A phenylalanine in a loop of the target, a START domain-containing protein from Paramecium, sat at the centre of this site, surrounded by side chains from a 93-residue helical minibinder. All structures and outcomes described here were computed, by predicting each complex and scoring its interface, and none was measured.

Target sequence: MIQQENFTEQQIQQYDQQADQAIQQFQQILPLTPENKWELHSDKNGFKIHLRPDKDTGLNFSRGEGFLPYTIDQIMDVLNQVENAEKFDELCEKACLIQKIRDDLLIFYQRLKDMFIVVSGRDFVILQKRQKIGNQLWVVGKSIELASRPPVKGKVRGELKLGGWLLEEKEGGTQVIYMTWGDPKGNLPAKAVNFASSAQGQVVERLKKFMDQKHGKK

Starting binder: SSDLDAFENAVEGLKAGDDTFSFNVNDFDIDAIDVSDDYFEKLIKIKNKFLELLEDDEFFNSLSESQLSKAFQMNQFYNKIAEKYEKKKAAEQ

Backbone model:
Amino acid sequence: MIQQENFTEQQIQQYDQQADQAIQQFQQILPLTPENKWELHSDKNGFKIHLRPDKDTGLNFSRGEGFLPYTIDQIMDVLNQVENAEKFDELCEKACLIQKIRDDLLIFYQRLKDMFIVVSGRDFVILQKRQKIGNQLWVVGKSIELASRPPVKGKVRGELKLGGWLLEEKEGGTQVIYMTWGDPKGNLPAKAVNFASSAQGQVVERLKKFMDQKHGKK
Amino acid sequence: SSDLDAFENAVEGLKAGDDTFSFNVNDFDIDAIDVSDDYFEKLIKIKNKFLELLEDDEFFNSLSESQLSKAFQMNQFYNKIAEKYEKKKAAEQ
Repeated sequence: MIQQENFTEQQIQQYDQQADQAIQQFQQILPLTPENKWELHSDKNGFKIHLRPDKDTGLNFSRGEGFLPYTIDQIMDVLNQVENAEKFDELCEKACLIQKIRDDLLIFYQRLKDMFIVVSGRDFVILQKRQKIGNQLWVVGKSIELASRPPVKGKVRGELKLGGWLLEEKEGGTQVIYMTWGDPKGNLPAKAVNFASSAQGQVVERLKKFMDQKHGKK
Repeated sequence: SSDLDAFENAVEGLKAGDDTFSFNVNDFDIDAIDVSDDYFEKLIKIKNKFLELLEDDEFFNSLSESQLSKAFQMNQFYNKIAEKYEKKKAAEQ
């Protein structure tokens, strides 16, 4: 078992403040308002994917949305086991918890698959916080640097600028939104970046399929 | 073997601009494949053709989203077989 990090109270407060700022930014970016400039990419089988160009990097924000006939608690039973991403996120090769600082604040590792034989996968160290607001649960994270967790050999350390989930209680289930805004770092072909953006937008539909199998639904 | 034939046919399909074939790594029972030295040698020859196509920037940039998805699946197939072979060789040492 890998030993926990030994964070001081001041370090924990700094992480908590970073995570609060990430949640505020996520709340501003996520809505489908004209000023946020989300562009519809796909609308199939009750799942929508929007992309938003990041003009500073030439990358995309990716936003997937759909309804899941499960409670927020049932969904979080899946998401709190961070390794489950290996099963529902097509790009995820490995995910594991580094440190549970509090019930609402954690740090985890994620590593993506190599793509197209010529594109090395990326890895990330992610700080993530949960915040309940009324009938909504915001699960939002960003990359941090931990000296104890350098990039794995053969992978490129990427940067998740902002990413996570909005889960909103609805009659009969939960409306789910997943958004990522990341810099994969290095020289990636535009086609590889666009493929990854589309695949990230599919995560909500893939989560539903995973949960349907887990719960014996067809 | 039929799985190597499928992989080679997929590489030739990409080269030809054929988007009608399907290729998904999950359609293969990787655990059931006996990866002999001869099998792996054949796999490497096919992988080198695949790599040569994707290293061509003009060709890579010409691929549709559907073709990129197939290329992603083909890479996952290669990686799973290669990992299995490497584990087998390590265990023999």

That residue, Phe116, belonged to a target loop running from Lys113 to Val118. Binder helices 2, 3 and 4 gathered around it, and the last two also reached Lys191 in a nearby target helix. Every replacement below was made in the binder and compared with the reference, meaning the best design up to that point.

## Step 1: Positions 71 and 73

Changing Ala71 to Ile and Gln73 to Tyr, both in helix 4, was predicted to destabilize the complex greatly. Ala71 had rested against target Phe116, and Gln73 had hydrogen-bonded to target Glu90. The variant could not be placed reliably, so crowding of the ring and loss of the bond were only possible explanations.

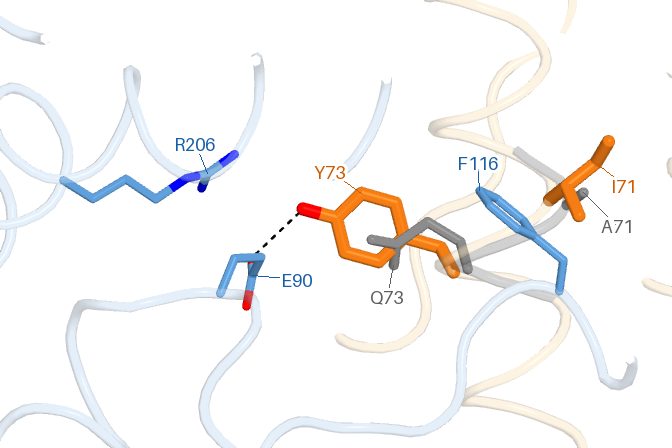
Ala71 to Ile and Gln73 to Tyr, with old side chains in gray, new ones in orange, and target Glu90, Phe116 and Arg206 in blue. In every panel, a dashed line is a polar contact in that particular model; the text follows the consensus of the predictions, so the two can differ.

## Step 2: Position 75

Asn75 to Leu, in helix 4, was inferior by the score. Asparagine had hydrogen-bonded to the target backbone at Asp114 and Ile117. Leucine, similar in size but nonpolar, only lay against target Met115 and Phe116, and helix 2 lost some of its contact with the loop. This suggested that the loop backbone needed a polar partner here.

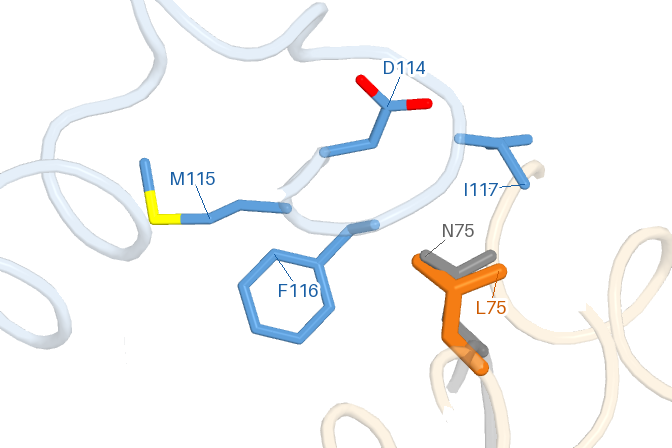
Asn75 to Leu beside target Asp114, Met115, Phe116 and Ile117.

## Step 3: Position 61

With Asn61 to Gln, in helix 3, the score was essentially unchanged. Both residues bonded to target Lys191 through their own backbone, which probably made the extra side-chain length unimportant. The starting design remained the reference.

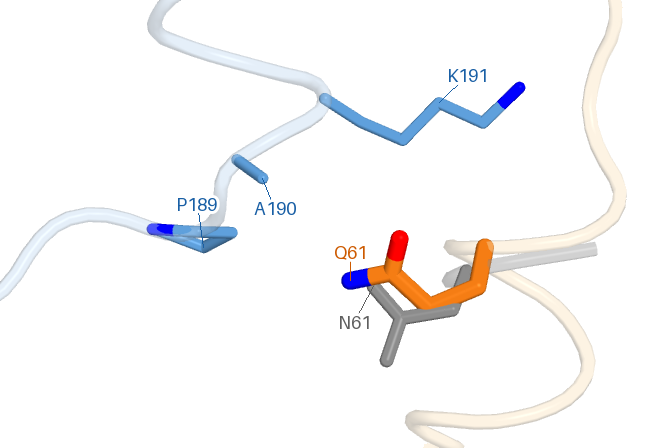
Asn61 to Gln near target Pro189, Ala190 and Lys191.

## Step 4: Position 65

Glu65 to Tyr, in helix 4, scored about level with the reference and was not kept. Glutamate had hydrogen-bonded to target Ser198, whereas tyrosine leaned on target Phe195 and Ser198 and bonded to Gln202. The new interactions apparently did no more than repay the lost one.

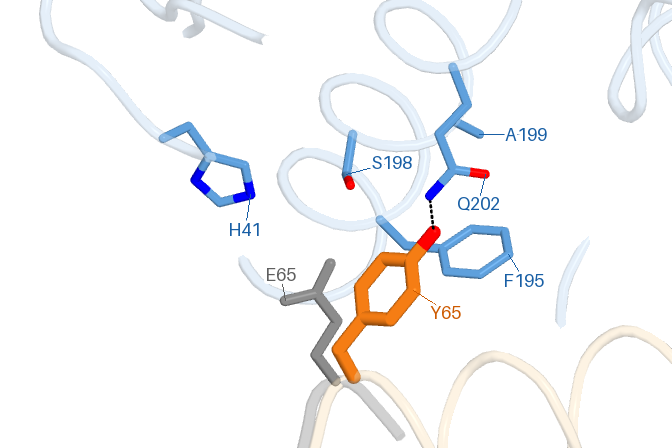
Glu65 to Tyr with target His41, Phe195, Ser198 and Gln202.

## Step 5: Positions 60 and 75

Together, Phe60 to Met and Asn75 to Val were predicted to destabilize the complex. In helix 3, Phe60 had spanned target Phe116, Pro189 and Lys191, of which methionine reached only Phe116. Valine still touched target Phe116 and Ile117 but could not supply asparagine's hydrogen bonds. Either loss could have been responsible.

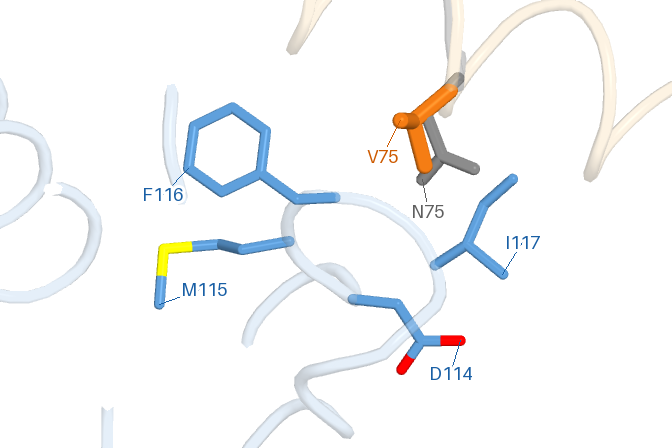
Asn75 to Val against the target loop from Asp114 to Ile117.

## Step 6: Position 50

Phe50 to Leu, in helix 2, was superior by the score and became part of the reference. Both side chains touched target Ile117, so the direct contact did not explain the gain. Elsewhere, binder Asn75 traded its bond to the backbone of target Asp114 for bonds to the backbone of Met115 and Phe116, while binder Ala71 lost contact with target Phe116. The smaller residue may have let the helices settle differently around the loop.

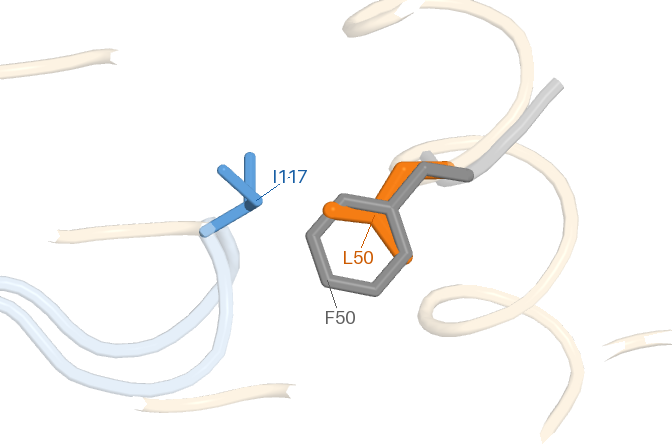
Phe50 to Leu next to target Ile117.

## Step 7: Positions 68 and 72

The pairing of Leu68 to Ile with Phe72 to Ser was far inferior by the score. Both sat in helix 4, where Leu68 had contacted target Phe116 and Lys191, and Phe72 had covered target Glu90, Leu91, Lys113, Met115, Phe116 and Phe195. No dependable binding arrangement emerged. Serine could hardly have filled the ring's space, although its effect was not separated from that of isoleucine.

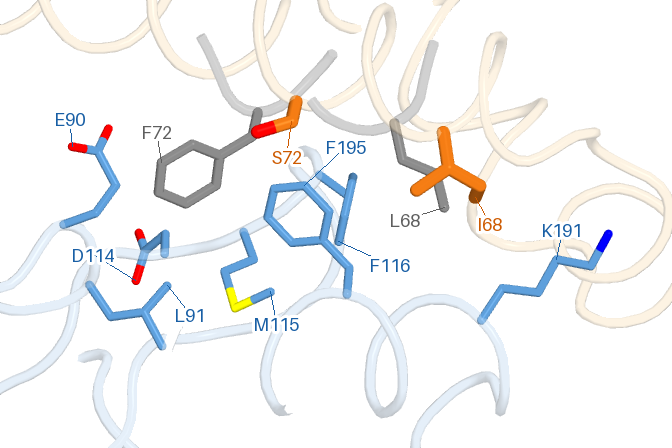
Leu68 to Ile and Phe72 to Ser among target Glu90, Leu91, Met115, Phe116, Lys191 and Phe195.

## Step 8: Positions 54 and 68

Leu54 to Val plus Leu68 to Tyr brought a large predicted destabilization. In the reference, Leu54 reached from helix 2 to target Phe116 and Ile117, and Leu68 lay against target Phe116 and Lys191. Valine may have fallen short, or tyrosine may have been too bulky, but the modelled placement was too uncertain to tell.

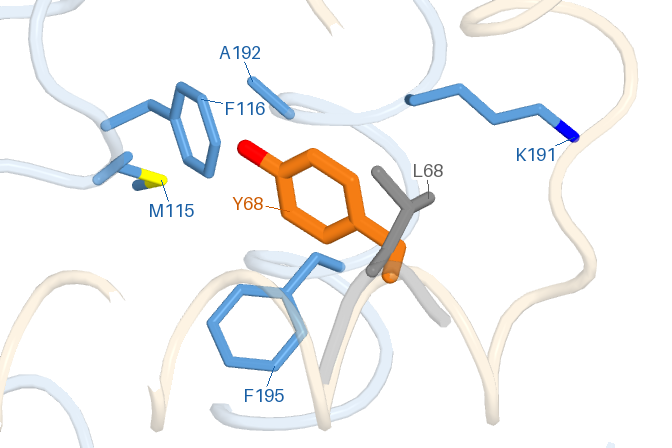
Leu68 to Tyr with target Met115, Phe116, Lys191, Ala192 and Phe195.

## Step 9: Positions 51 and 61

Combining Leu51 to Met and Asn61 to Trp gave a design much inferior by the score. Leu51, in helix 2, had touched target Ile117, and the backbone of Asn61 had bonded to target Lys191. Tryptophan was a much bigger change than the glutamine tolerated earlier, but without a trustworthy structure neither replacement could be blamed.

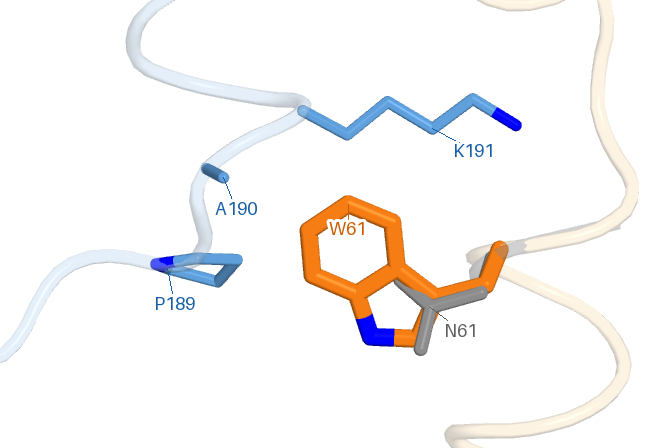
Asn61 to Trp beside target Pro189, Ala190 and Lys191.

## Step 10: Positions 63 and 65

Leu63 to Phe with Glu65 to Trp was predicted to destabilize the complex severely. Leu63, in the loop before helix 4, had used its backbone to bond to target Lys191, while Glu65 only grazed target His41 and Ser198 in this reference. The variant found no convincing position on the target, and those light former contacts did not explain why.

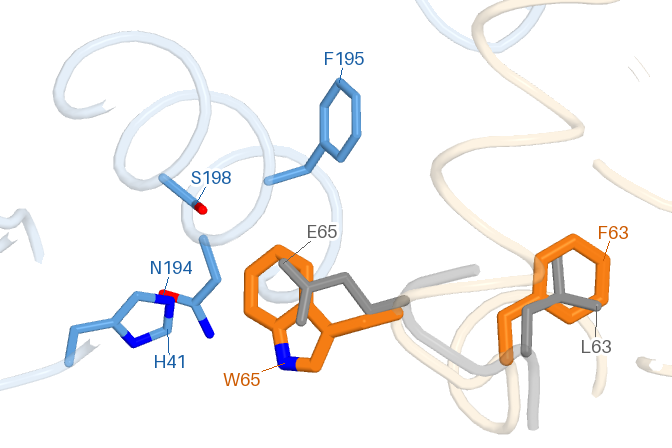
Leu63 to Phe and Glu65 to Trp near target His41, Asn194, Phe195 and Ser198.

## Step 11: Position 51

Leu51 to Lys left predicted stability about where it was, and the reference kept leucine. Lysine preserved the contact with target Ile117, presumably because the hydrocarbon part of its side chain could stand in for leucine while the charge faced solvent.

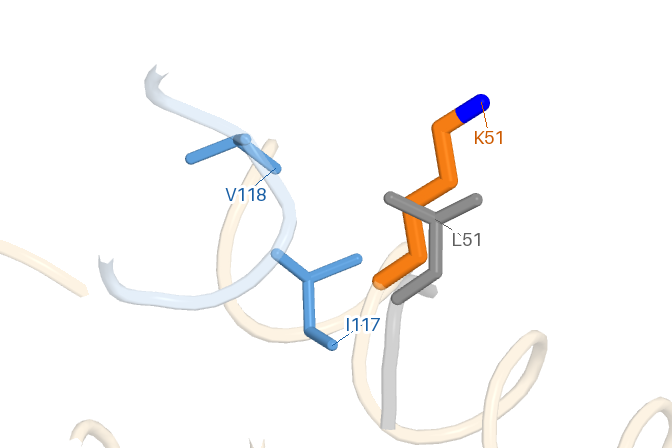
Leu51 to Lys alongside target Ile117 and Val118.

## Step 12: Positions 60 and 79

The variant carrying Phe60 to Tyr and Asn79 to His was markedly inferior by the score. Phe60 had nestled against target Phe116, Pro189 and Lys191, and Asn79, in helix 4, had hydrogen-bonded to target Asp114. Burying a new hydroxyl or disturbing that bond might have been costly, though no reliable complex was available to check either idea.

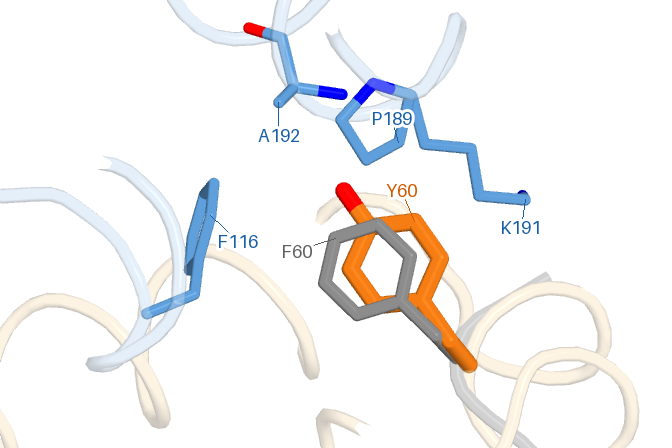
Phe60 to Tyr, laid onto the earlier design's pose, with target Phe116, Pro189, Lys191 and Ala192.

## Step 13: Positions 68 and 72

For Leu68 to Val with Phe72 to Gln, the prediction was a less stable complex. Valine retained leucine's partners and added target Phe195. Glutamine bonded to the backbone of target Phe116 but gave up the ring's contacts with target Glu90, Leu91 and Lys113, and binder Gln73 lost its bond to Glu90. The gains seemed insufficient to offset the narrower coverage, though the two replacements were not tested apart.

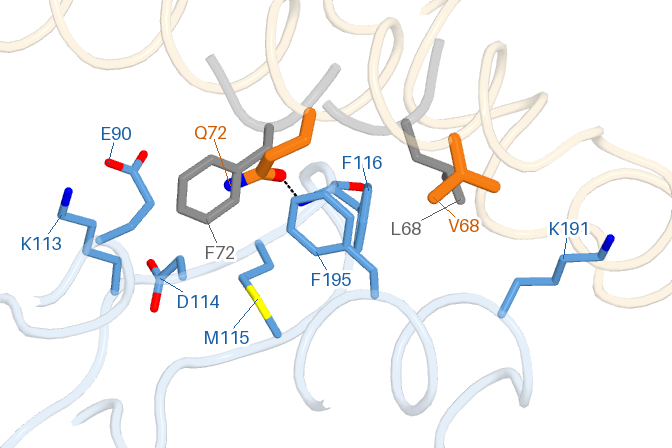
Leu68 to Val and Phe72 to Gln amid target Glu90, Lys113, Met115, Phe116, Lys191 and Phe195.

## Step 14: Positions 63 and 69

Leu63 to Trp and Ser69 to Tyr were jointly inferior by the score. Tryptophan maintained the backbone bond to target Lys191. In helix 4, serine had merely brushed target Phe195, whereas tyrosine rested on both Phe195 and Glu90. However, binder Leu51 lost target Ile117, and the bonds from binder Asn75 shifted, so the added bulk may have compromised the fit around the loop.

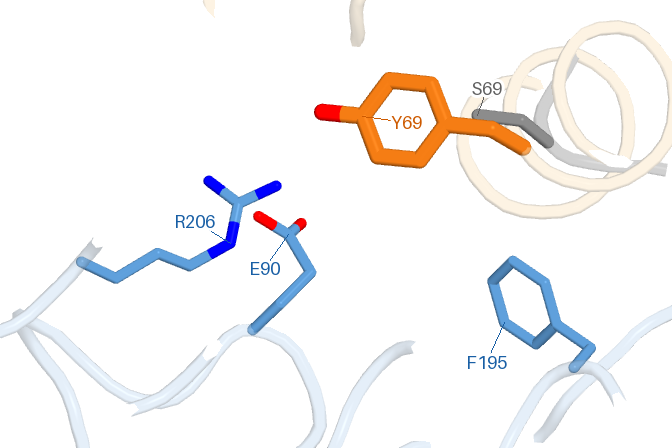
Ser69 to Tyr with target Glu90, Phe195 and Arg206.

## Step 15: Positions 69 and 75

Ser69 to Gln together with Asn75 to Thr was predicted to stabilize the complex, and both were carried forward. Glutamine hydrogen-bonded to target Glu90 and lay against Phe195. Threonine contacted target Met115, Phe116 and Ile117 while bonding to the backbone of the last two. It resembled the earlier valine in shape but had a hydroxyl, consistent with a need for hydrogen bonding here. Still, the credit belonged to the pair.

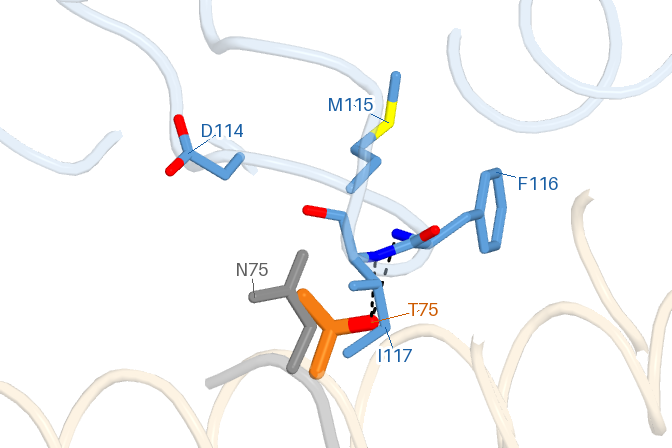
Asn75 to Thr beside target Asp114, Met115, Phe116 and Ile117.

## Step 16: Position 54

Leu54 to Glu was far superior by the score and joined the reference. Leucine had by then touched only target Phe116. Glutamate contacted target Phe116, Ile117 and Val118 and hydrogen-bonded to the backbone of the latter two. Even a hydrophobic loop has backbone NH groups, and a carboxylate suits them well. That pairing probably outweighed the bonds lost between binder Asn61 and target Lys191, and between binder Thr75 and target Phe116.

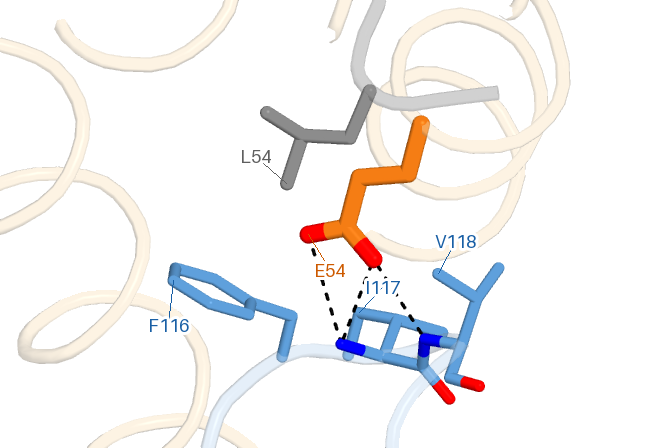
Leu54 to Glu with target Phe116, Ile117 and Val118.

## The resulting design

The best design overall combined Phe50 to Leu, Leu54 to Glu, Ser69 to Gln and Asn75 to Thr. It was far superior to the start by the score, and its interface was predicted with confidence.

Final binder: SSDLDAFENAVEGLKAGDDTFSFNVNDFDIDAIDVSDDYFEKLIKIKNKLLELEEDDEFFNSLSESQLQKAFQMTQFYNKIAEKYEKKKAAEQ

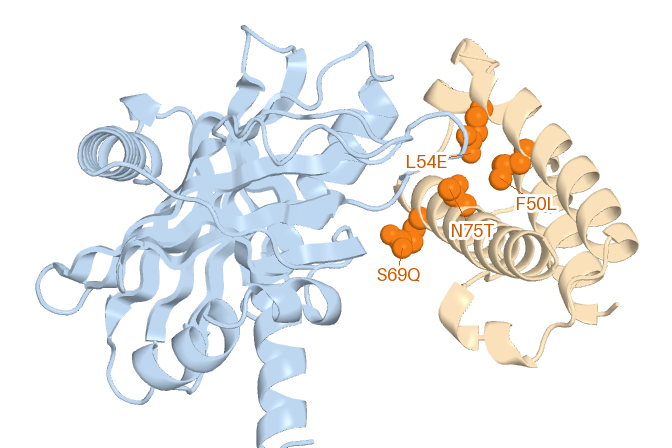
The whole final complex, with the target in pale blue, the binder in pale orange and side chains that differ from the start as orange spheres.

The predictions favored a binder that enclosed the side chains of target Phe116 and Ile117 while hydrogen-bonding to that loop's backbone. Glutamate at binder position 54 was the best-supported polar choice, accompanied by a small hydrogen-bonding residue, threonine or asparagine, at 75. The main nonpolar contacts came from phenylalanine at 60 and 72 and leucine at 50 and 68. Around them, binder Gln69 rested on target Phe195, Gln73 bonded to target Glu90, and Gln76 and Asn79 bonded to target Asp114.

Binder positions 51, 61 and 65 accepted lysine, glutamine and tyrosine, respectively, without predicted benefit. The predictions argued against purely nonpolar residues at 75. On the less direct evidence of paired replacements, they also disfavored giving up either phenylalanine, changing Leu68, or adding large aromatic side chains at 61, 63, 69 or 73.